The target is large ribosomal subunit protein uL24: MQKIRRDDEIIVIAGKDKGKRGKVLKVLADDRLVIGGVNLVKRHTKPNPMAGVQGGIVEKEAPLHASNVAIFNGETNKADRVGFKVEDGKKIRVFKSTQKAVDA

The starting antibody Fv, numbered sequentially along each chain: VH: EVQLVESGGGLVQPGGSLRLSCAASGFTFSDHSMNWVRQAPGKGLEWVGQILSKSYSYTTHYAESVKGRFTISRDDSKNSLYLQMNSLKTEDTAVYYCARGSTVGGGIDYWGQGTTVTVSS VL: DIVMTQTPLSLSVTPGQPASISCKSSQSLVYDGVLQVLNWVLQKPGQSPQRLIYEYYKLDSGVPDRFSGSGSGTDFTLKISRVEAEDVGVYYCMQLKTNPTFGQGTKLEIK

Folding the sequences together gives this model.
Amino acid sequence: MQKIRRDDEIIVIAGKDKGKRGKVLKVLADDRLVIGGVNLVKRHTKPNPMAGVQGGIVEKEAPLHASNVAIFNGETNKADRVGFKVEDGKKIRVFKSTQKAVDA
Amino acid sequence: EVQLVESGGGLVQPGGSLRLSCAASGFTFSDHSMNWVRQAPGKGLEWVGQILSKSYSYTTHYAESVKGRFTISRDDSKNSLYLQMNSLKTEDTAVYYCARGSTVGGGIDYWGQGTTVTVSS
Amino acid sequence: DIVMTQTPLSLSVTPGQPASISCKSSQSLVYDGVLQVLNWVLQKPGQSPQRLIYEYYKLDSGVPDRFSGSGSGTDFTLKISRVEAEDVGVYYCMQLKTNPTFGQGTKLEIK
Repeated sequence: MQKIRRDDEIIVIAGKDKGKRGKVLKVLADDRLVIGGVNLVKRHTKPNPMAGVQGGIVEKEAPLHASNVAIFNGETNKADRVGFKVEDGKKIRVFKSTQKAVDA
Repeated sequence: EVQLVESGGGLVQPGGSLRLSCAASGFTFSDHSMNWVRQAPGKGLEWVGQILSKSYSYTTHYAESVKGRFTISRDDSKNSLYLQMNSLKTEDTAVYYCARGSTVGGGIDYWGQGTTVTVSS
Repeated sequence: DIVMTQTPLSLSVTPGQPASISCKSSQSLVYDGVLQVLNWVLQKPGQSPQRLIYEYYKLDSGVPDRFSGSGSGTDFTLKISRVEAEDVGVYYCMQLKTNPTFGQGTKLEIK
């Protein structure tokens, strides 16, 4: 069962973006994540006038290994860990510090 | 502040013609591509076509369903967008929206109130 | 043309509960290896459409942060963390990689 999933709020705990928060946009193979506003790299793009894209240098989120992030607990305003408990016959994710559901 | 006001809709017989207008205000019209998007009664949105800004030589693009029958034009001095519709068919019945091309993030960022075109015998 | 497929087509939600809308494209929406120009558009009852999200995840000005977008390539999702009465309407995804095309729309209603 994946601890970090798409749409989770995370906080970066290591590396150049330490302390930044963002939502998980995509979960990739090999425990990599794409996180909004995190691990930005610069890329050159072609104009696309039909789409309203002027081109030039844009920033794009590059994949980041999940070991560099933690789930963010909005109630405590701190990094937290994901645990699991069984409720009504279903295994659910919980914040370890509060035991409240991640997917409330 | 941004306003797009469509006009010229009405009832027309199949095979007929109609010209729609869109008056723009509250932004620099000449900087934006402009689009027509339509919505048939009880149906979803369908892009009709676009006209690019002067910087892109006012290039036009059309959906296949209207190519050869519809012509999009603009007059930047009057902040106006036009849709000339010829050889109208009953399936062209829709609300027609004037829609501004975004300069931030791409796509369509503002829509008018729409004008209704009914093609019926 | 790129076909955009939305699911569900209709959604009835109790106020305060989450909602999720899927949009899948027949081709990758990645442009030039970098950009994905996918908009989410809301048409409230009796109103013109309005843009909510651009570049698949970025909120437009004035859009509440209970809205979020995610996905990549061909699979995109719009989520509302807590549905409010003002969120009622039809939600469309729209791609602009090529000639713009819309999903079929998802009607959101309050129970």

Every structure and every effect on binding described here comes from computation, not experiment.

## Step 1

Light Asp32 lies against target Thr45 and Lys46 and hydrogen-bonds to the latter's backbone. Is the light p.Asp32Glu variant predicted to bind less or more avidly than the starting design?

Result: Less avidly, so the start remains the current lead. No reliable complex emerges, but the longer side chain may overshoot the backbone bond.

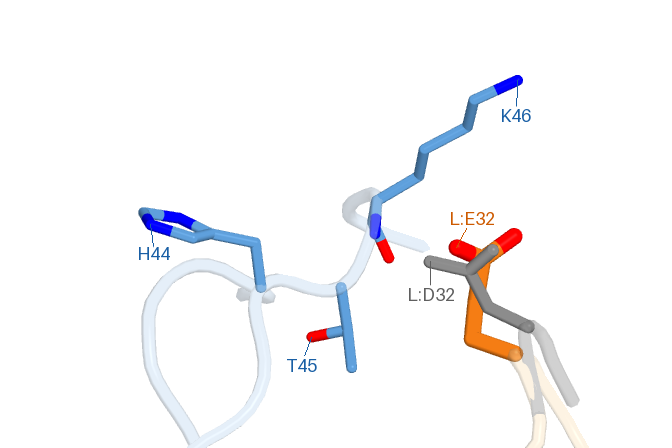
Light p.Asp32Glu, with the old side chain gray, the new one orange, and target His44, Thr45 and Lys46 blue. The close-ups each come from a single predicted structure, whose polar contacts are dashed; a bond that most other predictions lack is treated as absent in the text.

## Step 2

Heavy Leu52 touches target Pro49. Light Tyr31 rests on target Lys46 and Asn48 and hydrogen-bonds to the backbone of Lys46 and Pro47. What does heavy p.Leu52Ile + light p.Tyr31Glu do to the interaction?

Result: It greatly loosens the predicted interaction and is dropped. The binding geometry is uncertain; losing the aromatic ring is a plausible cause, though either mutation could contribute.

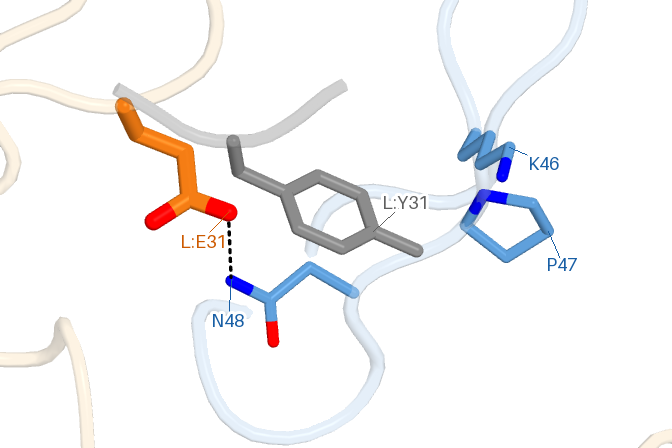
Light p.Tyr31Glu beside target Lys46, Pro47 and Asn48.

## Step 3

Heavy Gln50 contacts target Met50 and hydrogen-bonds to its backbone, while heavy Gly106 grazes target Ala51 and Gly52. How does heavy p.Gln50Met + heavy p.Gly106Ile affect binding strength?

Result: Predicted strength decreases, and the current lead stays. The antibody cannot be placed with confidence. Methionine lacks glutamine's hydrogen-bonding amide, and isoleucine may crowd CDR-H3.

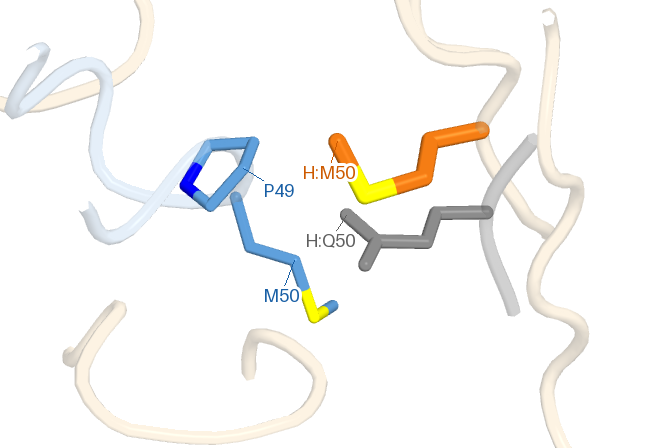
Heavy p.Gln50Met with target Pro49 and Met50.

## Step 4

Light Tyr31 lies along the target loop from Lys46 to Asn48. Is the light p.Tyr31Trp variant expected to bind less or more avidly than the current lead?

Result: More avidly, and it becomes the current lead. Tryptophan keeps the backbone bond to target Lys46 and trades the one to Pro47 for packing. The light Lys97 backbone gains a hydrogen bond to target Asn48, while light Leu35 leaves target Thr45. The broader ring probably covers the loop better in this setting.

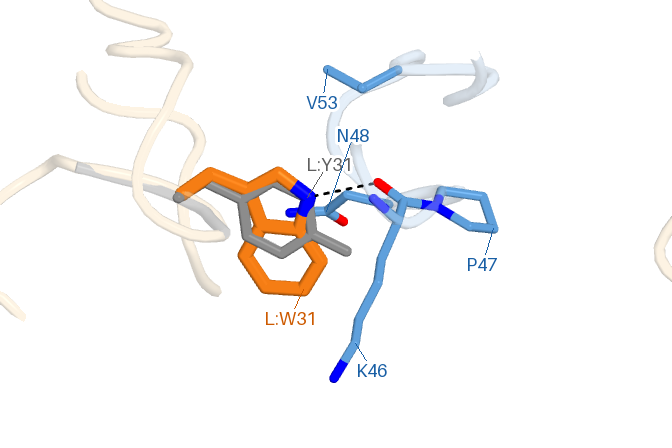
Light p.Tyr31Trp among target Lys46, Pro47, Asn48 and Val53.

## Step 5

Light Gln36 has no steady partner, and light Leu96 touches target Ala51. What does light p.Gln36Glu + light p.Leu96Met do to the interaction?

Result: It tightens the modelled interaction, and both mutations are kept. Light Glu36 forms a salt bridge with target Lys26, light Met96 still touches target Ala51, and light Gly33 loses its backbone bond to target Lys60. The charge pair may explain the gain, but neither mutation is tested alone.

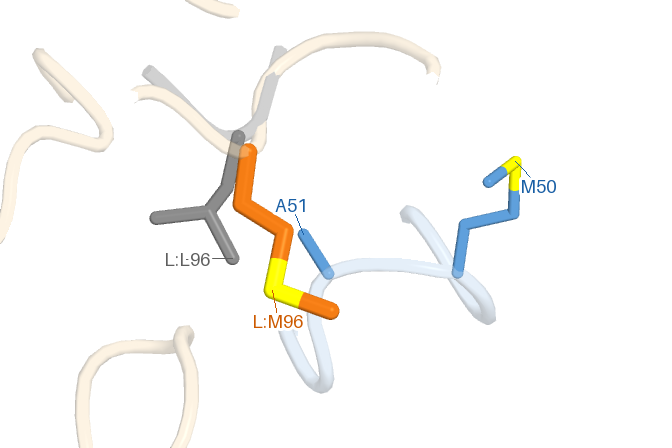
Light p.Leu96Met near target Met50 and Ala51.

## Step 6

Light Trp31 covers target Lys46, Pro47 and Asn48. What is the impact of the reversal, light p.Trp31Tyr, on binding strength?

Result: Predicted strength is about the same, so tryptophan stays. Tyrosine regains the backbone bond to target Pro47, while light Lys97 loses its bond to target Asn48. The contacts do not explain why tryptophan's earlier advantage disappears.

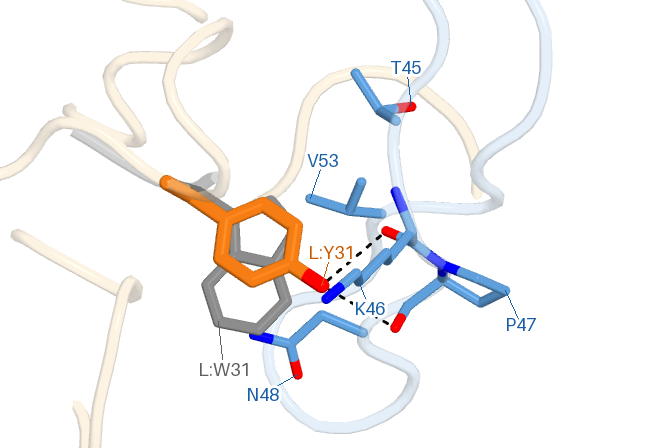
Light p.Trp31Tyr with target Thr45 to Asn48 and Val53.

## Step 7

Light Gly33 only brushes target Arg43. Is the light p.Gly33Ile variant predicted to bind less or more avidly?

Result: Less avidly, so glycine remains. Isoleucine finds no lasting contact, and its branched side chain may restrict a bend that glycine allows in CDR-L1.

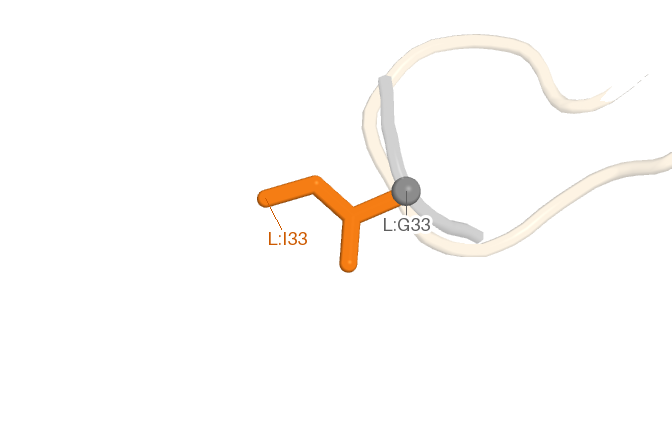
Light p.Gly33Ile, with no target residue close enough to draw.

## Step 8

Heavy Gln50 hydrogen-bonds to the target Met50 backbone. Light Tyr57 touches target Leu25 and Glu61, hydrogen-bonding to the latter. What does heavy p.Gln50Phe + light p.Tyr57Phe do to the interaction?

Result: It loosens the computed interaction and is set aside. Both phenylalanines pack, but neither makes the hydrogen bond, which likely contributes. Heavy Trp47 also loses touch with target Met50, though light Gly33 regains its bond to target Lys60.

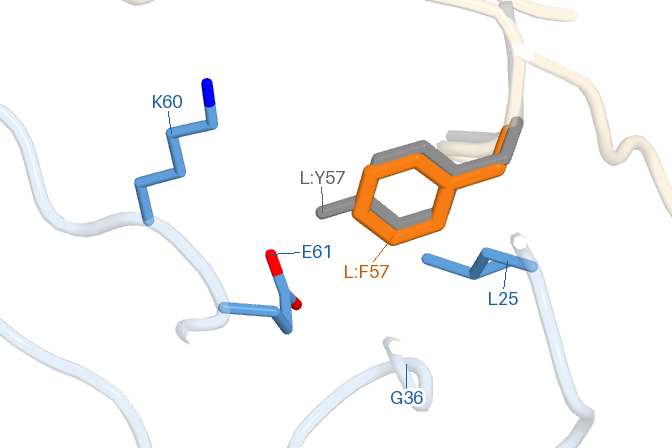
Light p.Tyr57Phe beside target Leu25, Lys60 and Glu61.

## Step 9

Light Trp31 spans target Lys46 to Asn48, and light Met96 meets target Ala51. How does light p.Trp31Asn + light p.Met96Val affect binding strength?

Result: Modelled strength decreases, and neither mutation is kept. Valine still reaches target Ala51, but asparagine offers only a hydrogen bond to target Asn48, probably too little to replace the ring's packing.

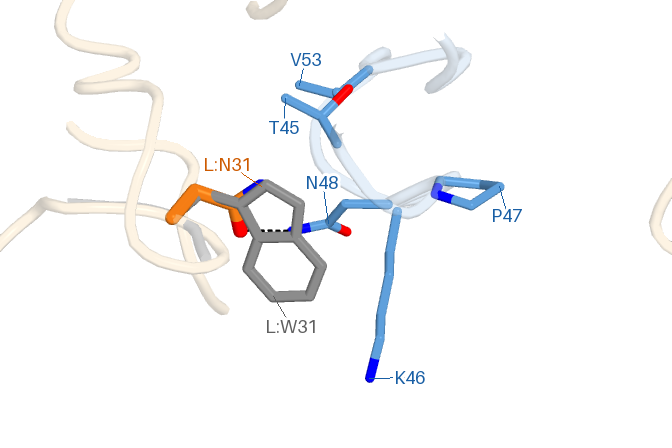
Light p.Trp31Asn facing target Thr45 to Asn48 and Val53.

## Step 10

Light Trp31 sits on target Lys46 to Asn48, and light Tyr56 on target Lys26. Is the light p.Trp31Leu + light p.Tyr56Asp variant expected to bind less or more avidly?

Result: Far less avidly, so the current lead stands. Leucine touches only target Asn48, and the new aspartate has no stable contact. Light Glu36 loses its salt bridge, and light Asp32 its packing against target Lys46. Removing both rings seems to outweigh hydrogen bonds gained elsewhere.

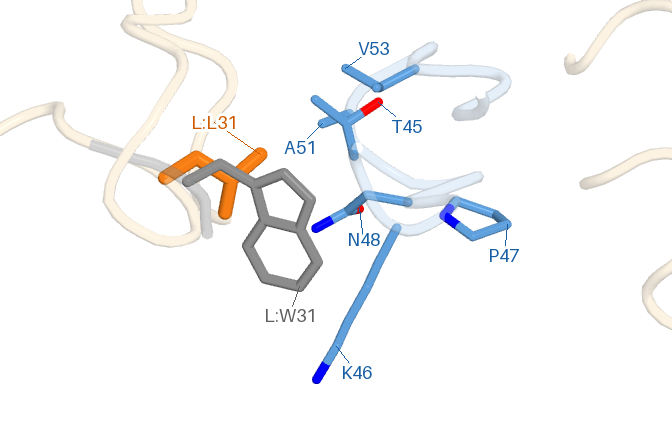
Light p.Trp31Leu with target Thr45 to Asn48, Ala51 and Val53.

## Step 11

Light Trp31 packs along the target loop and bonds to its backbone at Lys46. What does light p.Trp31Ser alone do to the interaction?

Result: It loosens the predicted interaction, so tryptophan is retained. Serine makes no persistent contact, and light Lys97 loses its bond to target Asn48. Serine appears too small to reach the loop.

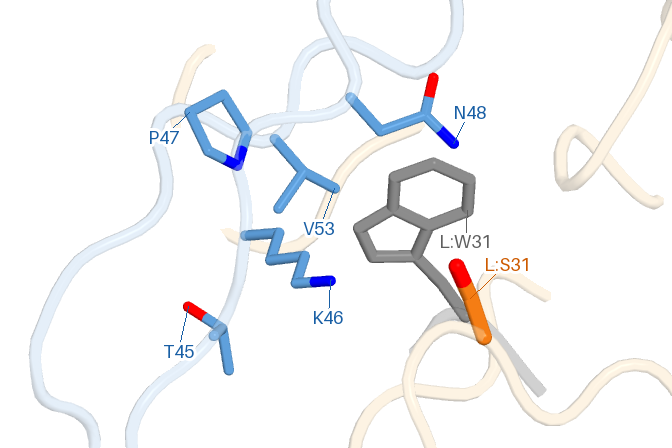
Light p.Trp31Ser opposite target Thr45 to Asn48 and Val53.

## Step 12

Light Trp31 lies over target Lys46 to Asn48, and the light Lys97 backbone bonds to that asparagine. What is the impact of light p.Trp31Tyr + light p.Lys97Leu on binding strength?

Result: Computed strength is essentially unaffected, and the current lead stays. Tyrosine bonds to the target backbone at Lys46 and Pro47 and also reaches Val53, while leucine skims target Asn48 and Ala51. Either aromatic ring seems adequate here.

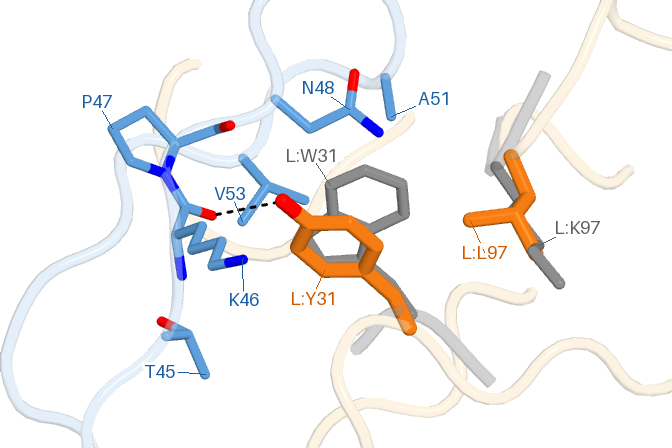
Light p.Trp31Tyr + light p.Lys97Leu with target Thr45 to Asn48, Ala51 and Val53.

## Step 13

Heavy Val104 has no regular target contact, and light Val37 scarcely reaches target Ala51 and Val53. Is the heavy p.Val104Asp + light p.Val37Leu variant predicted to bind less or more avidly?

Result: More avidly, and both mutations join the current lead. Leucine packs against target Val53, while aspartate only grazes target Gly52. The backbones of heavy Thr103 and Gly105 gain hydrogen bonds to target Gln54 and Gly52, respectively, though light framework contacts with target Lys23 and Arg6 are reduced. Leucine's longer reach and a resettled CDR-H3 may both help.

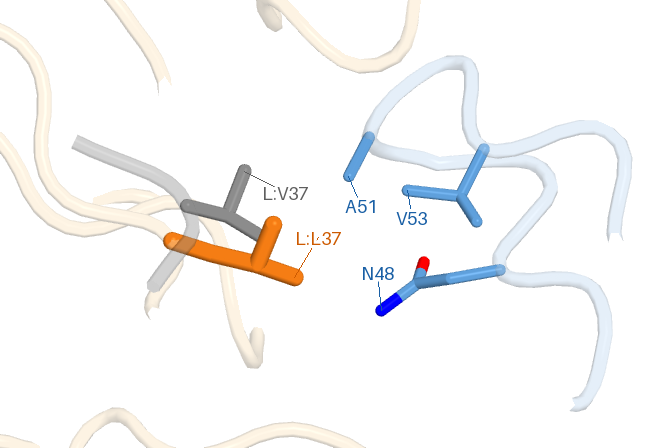
Light p.Val37Leu near target Asn48, Ala51 and Val53.

## Step 14

Heavy Leu52 now rests on target Pro49 and Met50, and light Tyr56 on target Leu25. What does heavy p.Leu52His + light p.Tyr56Asp do to the interaction?

Result: It sharply loosens the modelled interaction and is discarded. Histidine retains only target Pro49, and aspartate finds no steady partner. More polar side chains probably suit these hydrophobic spots poorly, though their effects cannot be separated.

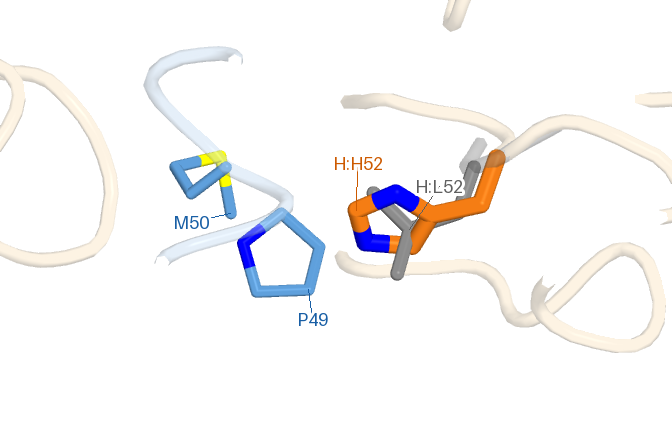
Heavy p.Leu52His beside target Pro49 and Met50.

## Step 15

Heavy Leu52 contacts target Pro49 and Met50, while light Tyr57 touches target Leu25 and hydrogen-bonds to target Glu61. How does heavy p.Leu52Phe + light p.Tyr57Ile affect binding strength?

Result: Predicted strength decreases greatly, and the current lead is unchanged. Both replacements keep their packing partners, but the bond to target Glu61 disappears and heavy Trp47 leaves target Met50. Other contacts form, so these losses may only partly explain so large a drop.

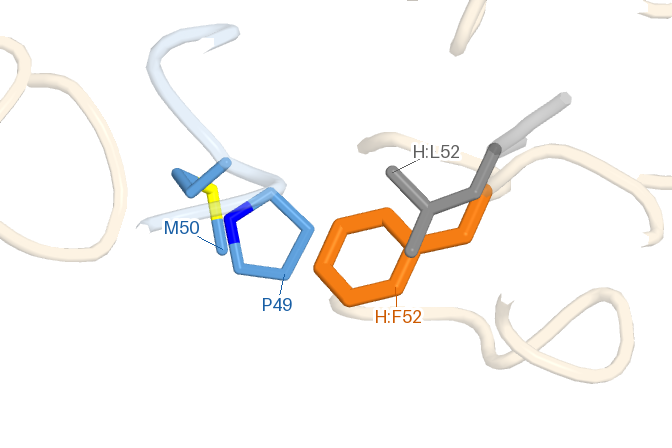
Heavy p.Leu52Phe with target Pro49 and Met50.

## Step 16

Heavy Thr103 hydrogen-bonds through its backbone to target Gln54. Is the heavy p.Thr103Asn variant expected to bind less or more avidly?

Result: About equally avidly, so threonine stays. Asparagine also bonds to target Gln54, suggesting that either small polar residue serves.

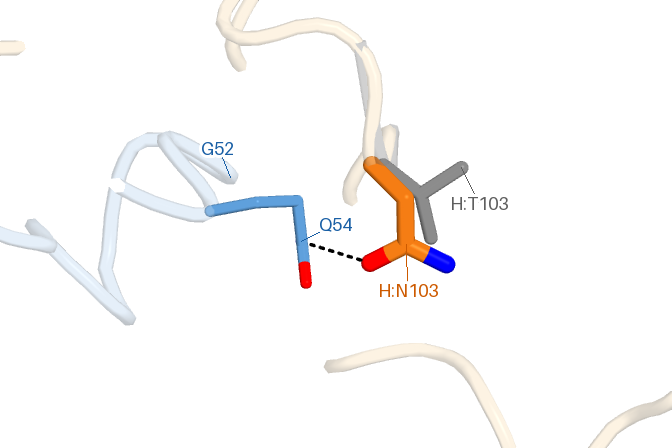
Heavy p.Thr103Asn near target Gly52 and Gln54.

## What does this target want from a binder?

The best design of the series carries heavy p.Val104Asp with light p.Tyr31Trp + p.Gln36Glu + p.Val37Leu + p.Leu96Met. It has a confidently modelled interface and is predicted to bind far better than the start.

Its sequence: VH: EVQLVESGGGLVQPGGSLRLSCAASGFTFSDHSMNWVRQAPGKGLEWVGQILSKSYSYTTHYAESVKGRFTISRDDSKNSLYLQMNSLKTEDTAVYYCARGSTDGGGIDYWGQGTTVTVSS VL: DIVMTQTPLSLSVTPGQPASISCKSSQSLVWDGVLELLNWVLQKPGQSPQRLIYEYYKLDSGVPDRFSGSGSGTDFTLKISRVEAEDVGVYYCMQMKTNPTFGQGTKLEIK

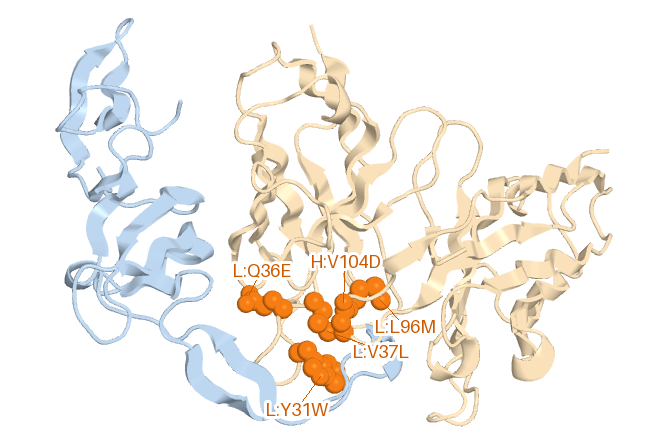
The final complex, with the target pale blue, the binder pale orange and side chains that differ from the start as orange spheres.

Along the target loop from Lys46 to Gln54, the predictions favor a large aromatic residue at light 31, either tryptophan or tyrosine, followed by a short aspartate at light 32 and glycine at light 33. Single mutations support each of these choices.

The other preferences rest on paired mutations and are less certain. Around target Pro49 and Met50, the predictions favor hydrogen-bonding glutamine at heavy 50 and aliphatic leucine at heavy 52. Light Leu37, paired with heavy Asp104, covers target Val53, while the CDR-H3 backbone bonds to the same loop. Near target Leu25, Lys26 and Glu61, the favored arrangement has tyrosines at light 56 and 57 and an acidic side chain at light 36, which arrives together with light Met96.

The predictions argue against small or nonaromatic residues at light 31, a longer acid at light 32 and branched bulk at light 33. More tentatively, they disfavor aspartate at light 56 and removing the hydrogen-bonding groups of heavy Gln50 and light Tyr57.